Q: What is the starting design, and how does it sit?
The target, a bacterial DUF2203 family protein: MAEYKTKRIFTYEEALEALPQVQKITTEAIQEISVLAAQIFALRDEDQKKRYEKQQAVIVNNWVQTLEQMGCEVKGLWLVDFDNGEGYYCWQYPESNLEYFHGYTEGFAGRSKLF
The binder, a nanobody numbered sequentially along its chain: QVQLQESGGGLVQAGGSLRLSCAASGRIPSNIIMGWFRQAPGKEREFVTAIDFQFGLPNYADSVKGRFTISRDNAKNTAYLQMNSLKPEDTAVYYCAGQVGGDLRDISLYKYWGQGTQVTVSS

A model of the two together, with the target as the first chain:
Amino acid sequence: MAEYKTKRIFTYEEALEALPQVQKITTEAIQEISVLAAQIFALRDEDQKKRYEKQQAVIVNNWVQTLEQMGCEVKGLWLVDFDNGEGYYCWQYPESNLEYFHGYTEGFAGRSKLF
Amino acid sequence: QVQLQESGGGLVQAGGSLRLSCAASGRIPSNIIMGWFRQAPGKEREFVTAIDFQFGLPNYADSVKGRFTISRDNAKNTAYLQMNSLKPEDTAVYYCAGQVGGDLRDISLYKYWGQGTQVTVSS
């Protein structure tokens, strides 16, 4: 609810400062998902598979919540946007830098390289 | 190939509720993303909400957050949209849409579309 009242606007420098933490949180979520995926693959019990799949969904939800509390917008797996007042600086795992931008109406497919 | 069948539209008074359904048939990927766009007369089709079927990750347009809830049933390949606290400005044709992987809000990624269902909210 608090995040619906005020959007965070990032300068490029602010987004760059946040990026290492965004990368870390995303890498950790992906690693946890992968461990569960290996366990699901080895299982024969459909009820136990469903329980692990539910745990994967919790990990994804926690990832979204954490990024949104930092002021980021999650547009999909594993897509994180930084609103700069004119559009979004756009990052997708495993990109090492923050190199892309798209306007509010163009979406991920229309993103352009900054540099 | 995926085909989408929508249901649940209609006429409702302001403050009321409606529930839309969208059932997918054909060869449906387990990671399908399904959602709704809407189009009011004279306006462009706009994103309302979508959900990732693999993990249940939803996304909502700001104008509907807190009033609309999307959910999915993987066994039935069906998405549901619960619309509460409806306003006259929610009046539109609602189109179910589907895509495989990507930005849930990016209309250009949606390949599969339903026929549309009219939602009319009277004041």

A: All structures and outcomes here are a model's predictions, not laboratory measurements. In CDR2, the binder's Phe55 and Leu57 rest on a largely hydrophobic patch around target Val60 and Leu77, while its Asn59 hydrogen-bonds to the backbone of target Val74. CDR3 lies against the target's strand at Lys75 and its loop from Gly107 to Ala109.

Q: What does Asp106Ile do in the binder's CDR3?

A: It is computed to be strongly unfavorable. Aspartate touches target Gly107 and hydrogen-bonds to the backbone of target Phe108 and Ala109. Isoleucine's side chain cannot make such bonds, which may be why no reliable pose emerges.

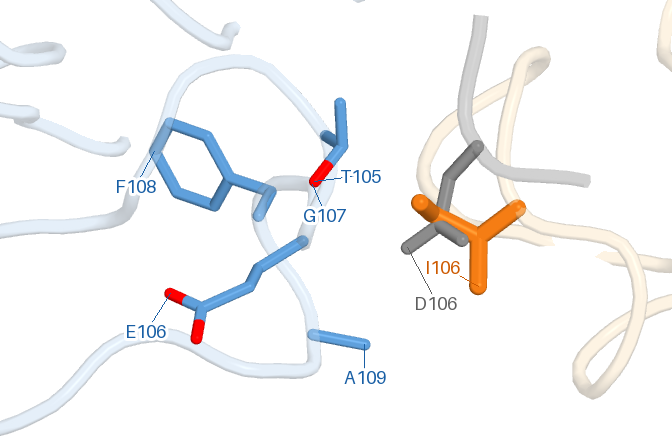
Asp106Ile near target Gly107, Phe108 and Ala109, with the old side chain gray, the new one orange and target residues blue. Each close-up shows one of several predicted models, with close polar atoms joined by dashes; some don't hold up in repeat predictions, and the text doesn't count them.

Q: And Asp106Tyr?

A: The model finds this candidate far less likely to bind and cannot place it confidently. Tyrosine can hydrogen-bond, but its hydroxyl probably reaches too far to replace the short carboxylate.

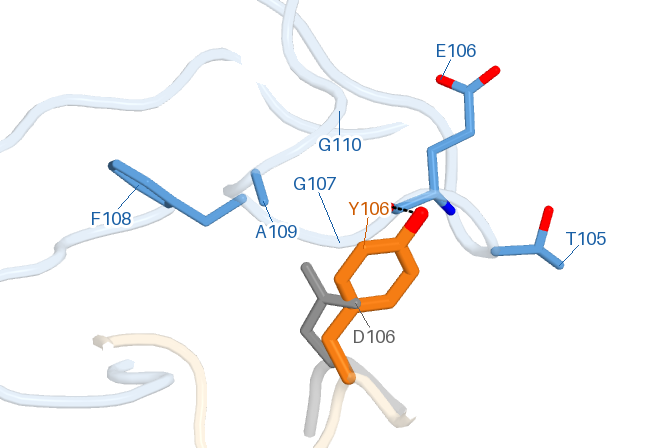
Asp106Tyr beside target Gly107, Phe108 and Ala109.

Q: What about Leu104Ile, also in CDR3?

A: That is computed to be very unfavorable. Leucine pairs backbone to backbone with target Lys75, whereas the isoleucine candidate has no dependable pose. Branching next to the backbone may disturb that pairing.

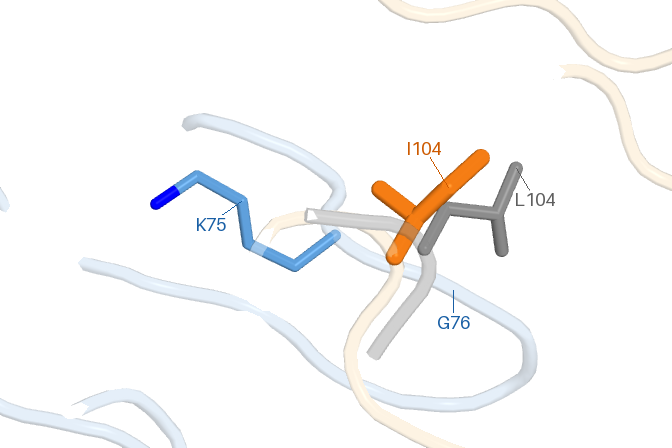
Leu104Ile with target Lys75 and Gly76.

Q: Next door, Arg105Glu?

A: Binding becomes less likely, by the model. Both side chains lie against target Lys75. Although glutamate might be expected to suit a lysine, the contacts leave the decline unexplained.

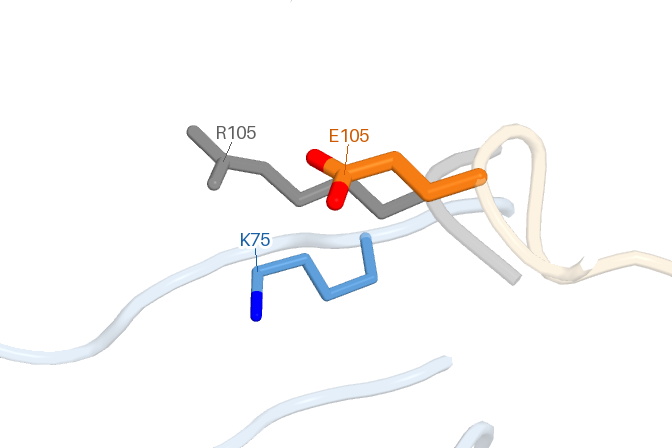
Arg105Glu next to target Lys75.

Q: How does Gly102Met fare in CDR3?

A: The prediction hardly moves, so glycine stays. It only grazes the target, while methionine reaches target Leu79 and Phe108, and the binder's Asp103 trades target Lys75 for Leu79. Extra contact brings no clear benefit.

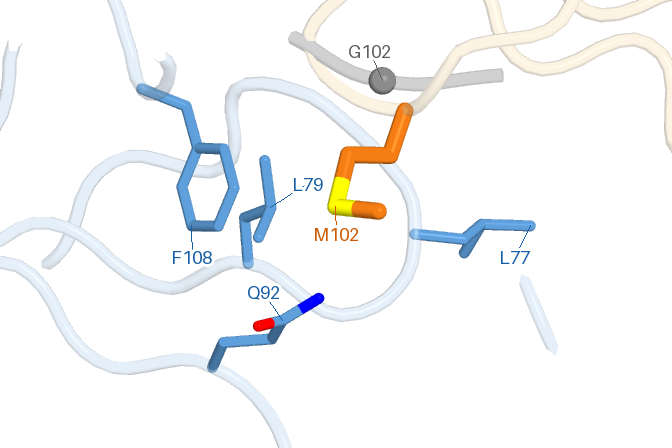
Gly102Met near target Leu79 and Phe108.

Q: What about Phe55Tyr + Val100Thr + Ser108Ala, across CDR2 and CDR3?

A: The combination is computed to be favorable and becomes the working design. Tyrosine keeps phenylalanine's contacts with target Ile33, Gln56, Val60 and Leu77. Before and after, binder position 100 has no lasting contact and 108 just brushes target Ala109. No single change can be credited.

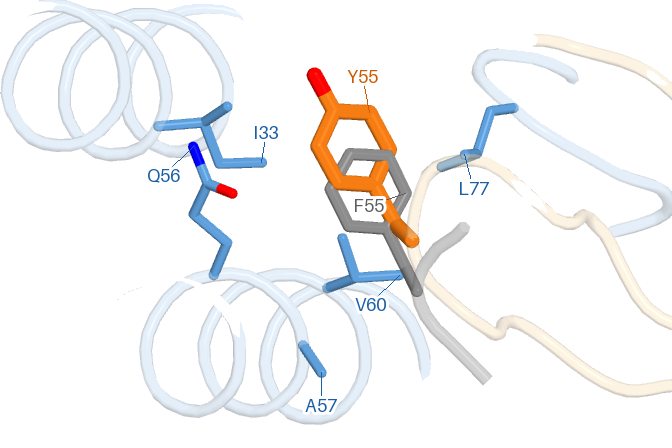
Phe55Tyr among target Ile33, Gln56, Val60 and Leu77.

Q: And Asp103Ser + Leu104Gln + Ala108Tyr in CDR3?

A: By the model, it is much less likely to bind, and its placement is uncertain. The binder's Asp103 normally touches target Leu79 and Phe108 and hydrogen-bonds to the latter's backbone. Serine may fall short, but the changes at the strand pairing and the loop's edge could also matter.

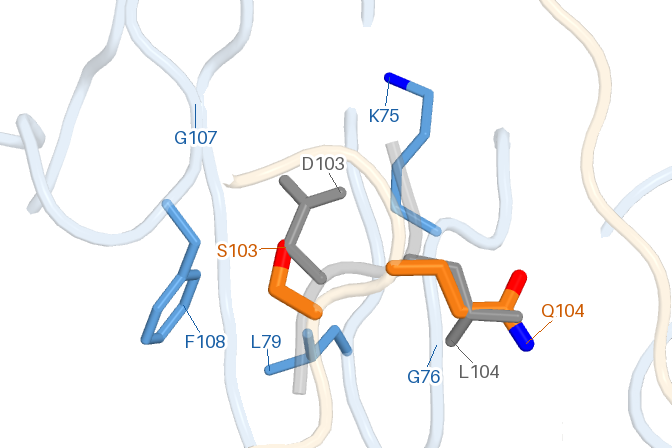
Asp103Ser + Leu104Gln near target Lys75, Leu79 and Phe108.

Q: What does Phe53Arg do in CDR2?

A: It comes out unfavorable in the computation. Neither residue steadily touches the target, so any cost is presumably indirect, perhaps through the loop's shape.

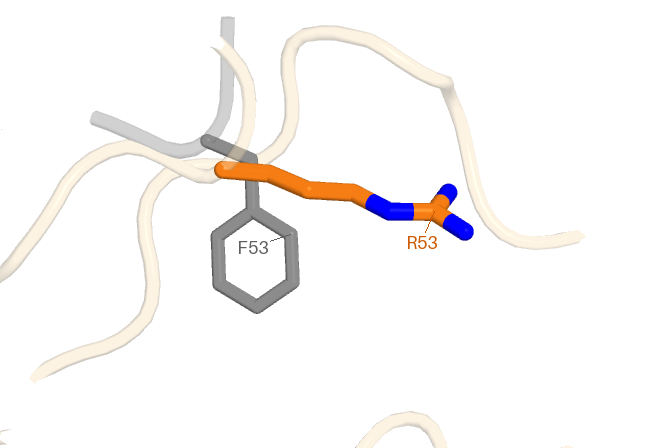
Phe53Arg, with no target residue close enough to draw.

Q: How about Tyr55Met + Asp103Trp + Leu104Tyr?

A: Predicted binding is far less likely, with no trustworthy pose. The binder gives up its ring on the hydrophobic patch and a hydrogen-bonding carboxylate, and adds bulk beside target Lys75. Their separate costs are unknown.

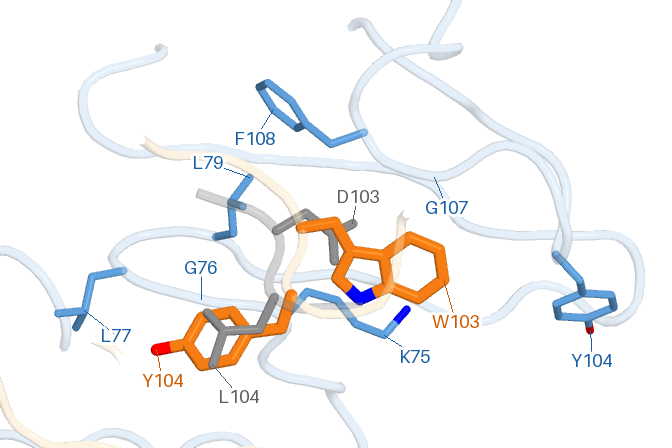
Asp103Trp + Leu104Tyr, laid onto the earlier design's pose, near target Lys75, Leu79 and Phe108.

Q: And Leu109Asn, further along CDR3?

A: The computed effect is sharply unfavorable. Leucine rests on target Ala109, and with asparagine the model settles on no convincing pose. A polar amide probably suits that small nonpolar contact poorly.

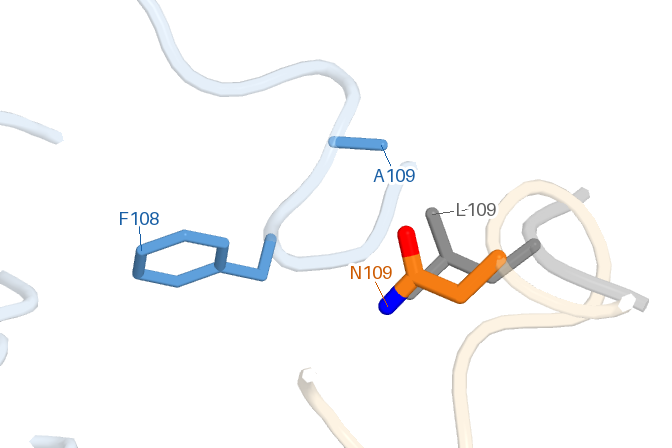
Leu109Asn beside target Phe108 and Ala109.

Q: What comes of Leu104Tyr + Asp106Glu + Leu109Tyr?

A: This candidate is much less likely to bind, by the model. The binder's Tyr104 keeps the strand pairing and adds target Gly76, while its Tyr109 adds target Phe108. However, its Glu106 lacks aspartate's hydrogen bonds, and its Asp103 loses its own to target Phe108. The added packing apparently cannot compensate.

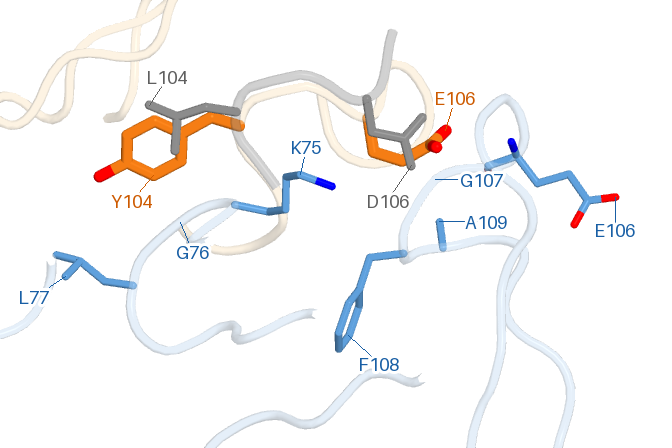
Asp106Glu + Leu104Tyr near target Lys75, Gly76 and Gly107 to Ala109.

Q: What about Asp52Glu in CDR2?

A: The model makes binding more likely, and Glu52 joins the working design. Aspartate scarcely reaches target Leu77, whereas glutamate packs against it, plausibly thanks to its extra methylene.

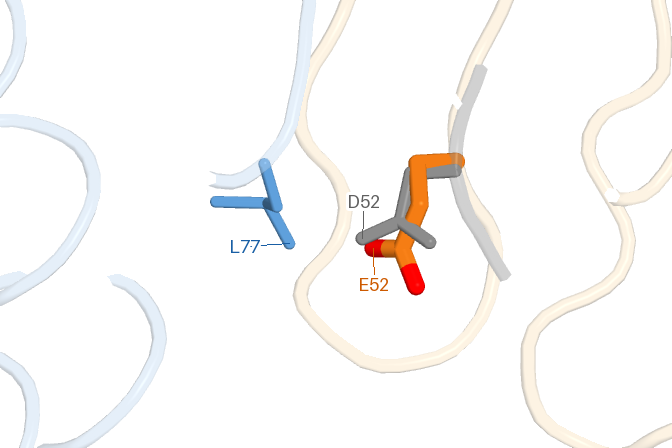
Asp52Glu beside target Leu77.

Q: And Leu57Phe + Leu104Met + Asp106Ser?

A: Together they are computed to be highly unfavorable. At binder position 57, the ring leaves target Val60 and Leu77 for Val64 and Val74. Methionine keeps the strand pairing and adds packing, but serine only skims the loop that aspartate bonds to. Either the shifted ring or the lost bonds could contribute.

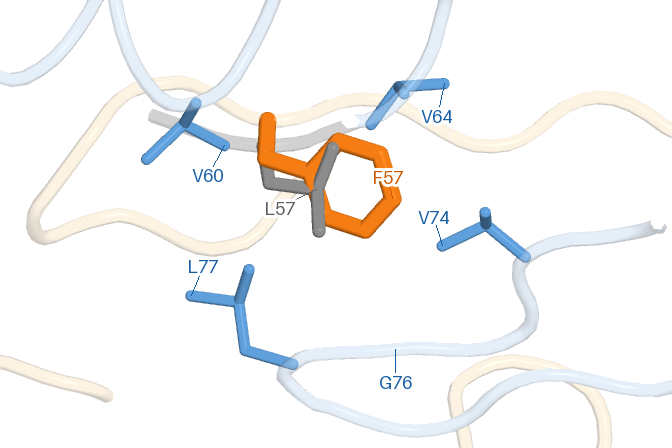
Leu57Phe among target Val60, Val64, Val74, Gly76 and Leu77.

Q: What does Leu104Tyr do alone?

A: It leaves the design far less likely to bind, by the model. The pairing with target Lys75 survives, but tyrosine takes up contact with target Gly76, the binder's Leu57 shifts from there to target Val64, and its Asp103 loses hold of target Phe108. The ring seems to displace its neighbors, which may also help explain the earlier combinations containing it.

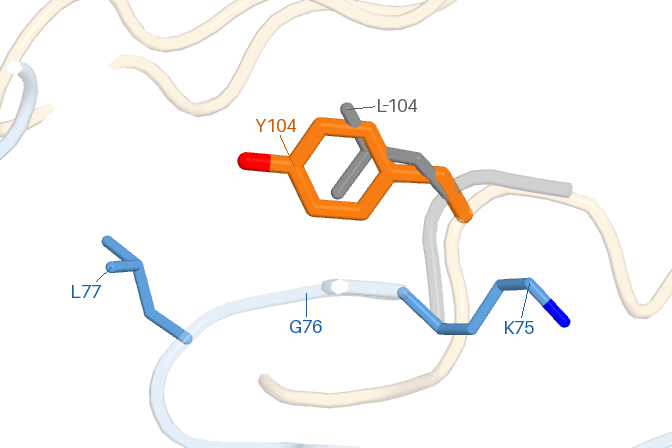
Leu104Tyr with target Lys75, Gly76 and Leu77.

Q: What about Tyr55Phe, restoring the original CDR2 residue?

A: It is computed to be roughly neutral, and tyrosine stays. Both rings touch the same target residues, so the hydroxyl looks dispensable. The earlier gain may owe more to Val100Thr or Ser108Ala.

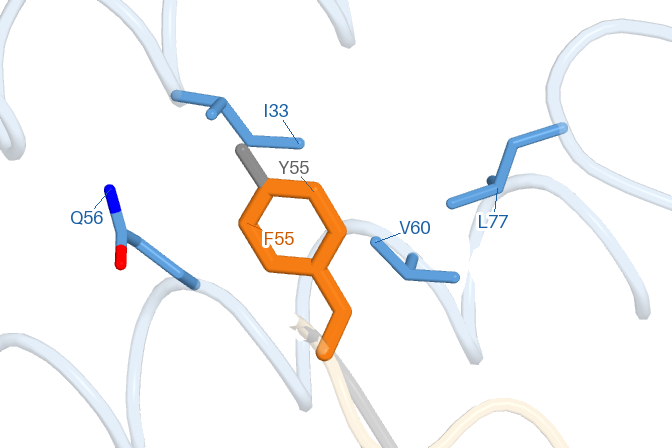
Tyr55Phe among target Ile33, Gln56, Val60 and Leu77.

Q: And Gly102Pro in CDR3?

A: This change is computed to be favorable and enters the working design. Where glycine grazes the surface, proline packs against target Phe108. Methionine reaches that ring too without benefit, so proline's stiffening of the loop may be what counts.

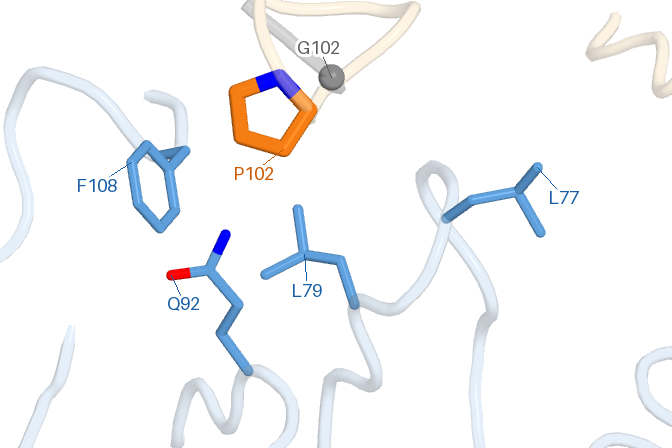
Gly102Pro near target Leu79 and Phe108.

Q: How does Glu52Tyr + Asp106Gln + Leu109Glu fare?

A: Binding is much less likely in the model, which finds no firm placement. The changes alter the contact with target Leu77, remove the aspartate bonded to the target's loop, and replace a leucine on target Ala109 with a charge. Any could be responsible.

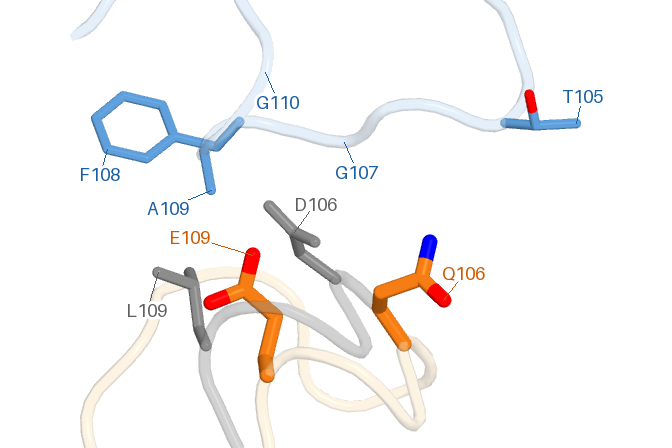
Asp106Gln + Leu109Glu near target Gly107, Phe108 and Ala109.

Q: And Gln54Leu in CDR2?

A: It is computed to be severely unfavorable, leaving no credible pose. Glutamine has no stable target contact, so the contacts offer no explanation.

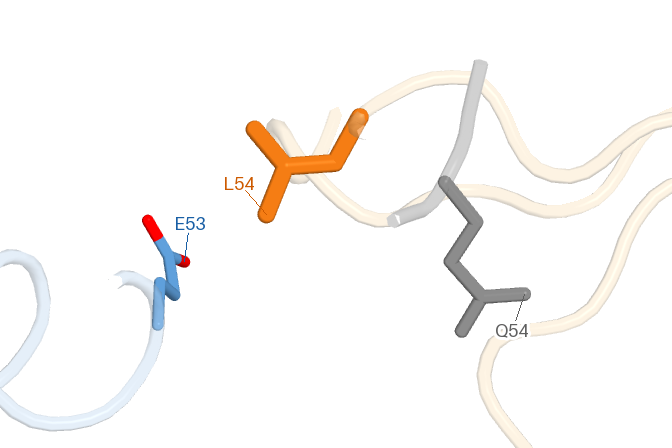
Gln54Leu near target Glu53.

Q: Which design is best overall?

A: The one carrying Asp52Glu + Phe55Tyr + Val100Thr + Gly102Pro + Ser108Ala. By the model, it is far more likely to bind than the start, and its interface is confidently predicted.
Its sequence: QVQLQESGGGLVQAGGSLRLSCAASGRIPSNIIMGWFRQAPGKEREFVTAIEFQYGLPNYADSVKGRFTISRDNAKNTAYLQMNSLKPEDTAVYYCAGQTGPDLRDIALYKYWGQGTQVTVSS

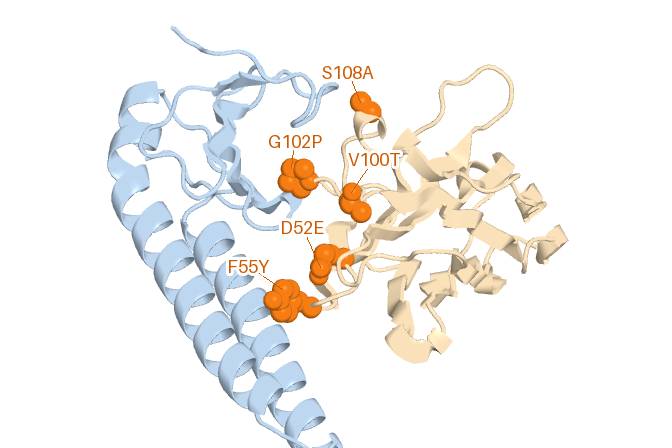
The whole final complex, with the target pale blue, the binder pale orange and side chains that differ from the start as orange spheres.

Q: What does this target want from a binder?

A: In CDR2, the predictions favor an aromatic ring at 55 on the hydrophobic patch and glutamate at 52 reaching target Leu77, alongside the retained Leu57 and Asn59. In CDR3, they favor proline at 102 against target Phe108, leucine at 104 pairing with target Lys75, arginine over glutamate at 105, and leucine at 109 on target Ala109. The binder's Asp106 and, on less direct evidence, Asp103 supply short carboxylates for the target loop's backbone.

They argue against replacing Asp106, putting isoleucine or tyrosine at 104, making 109 polar as with asparagine, or assuming that the binder's Phe53 and Gln54 are free to change because they lack steady contacts.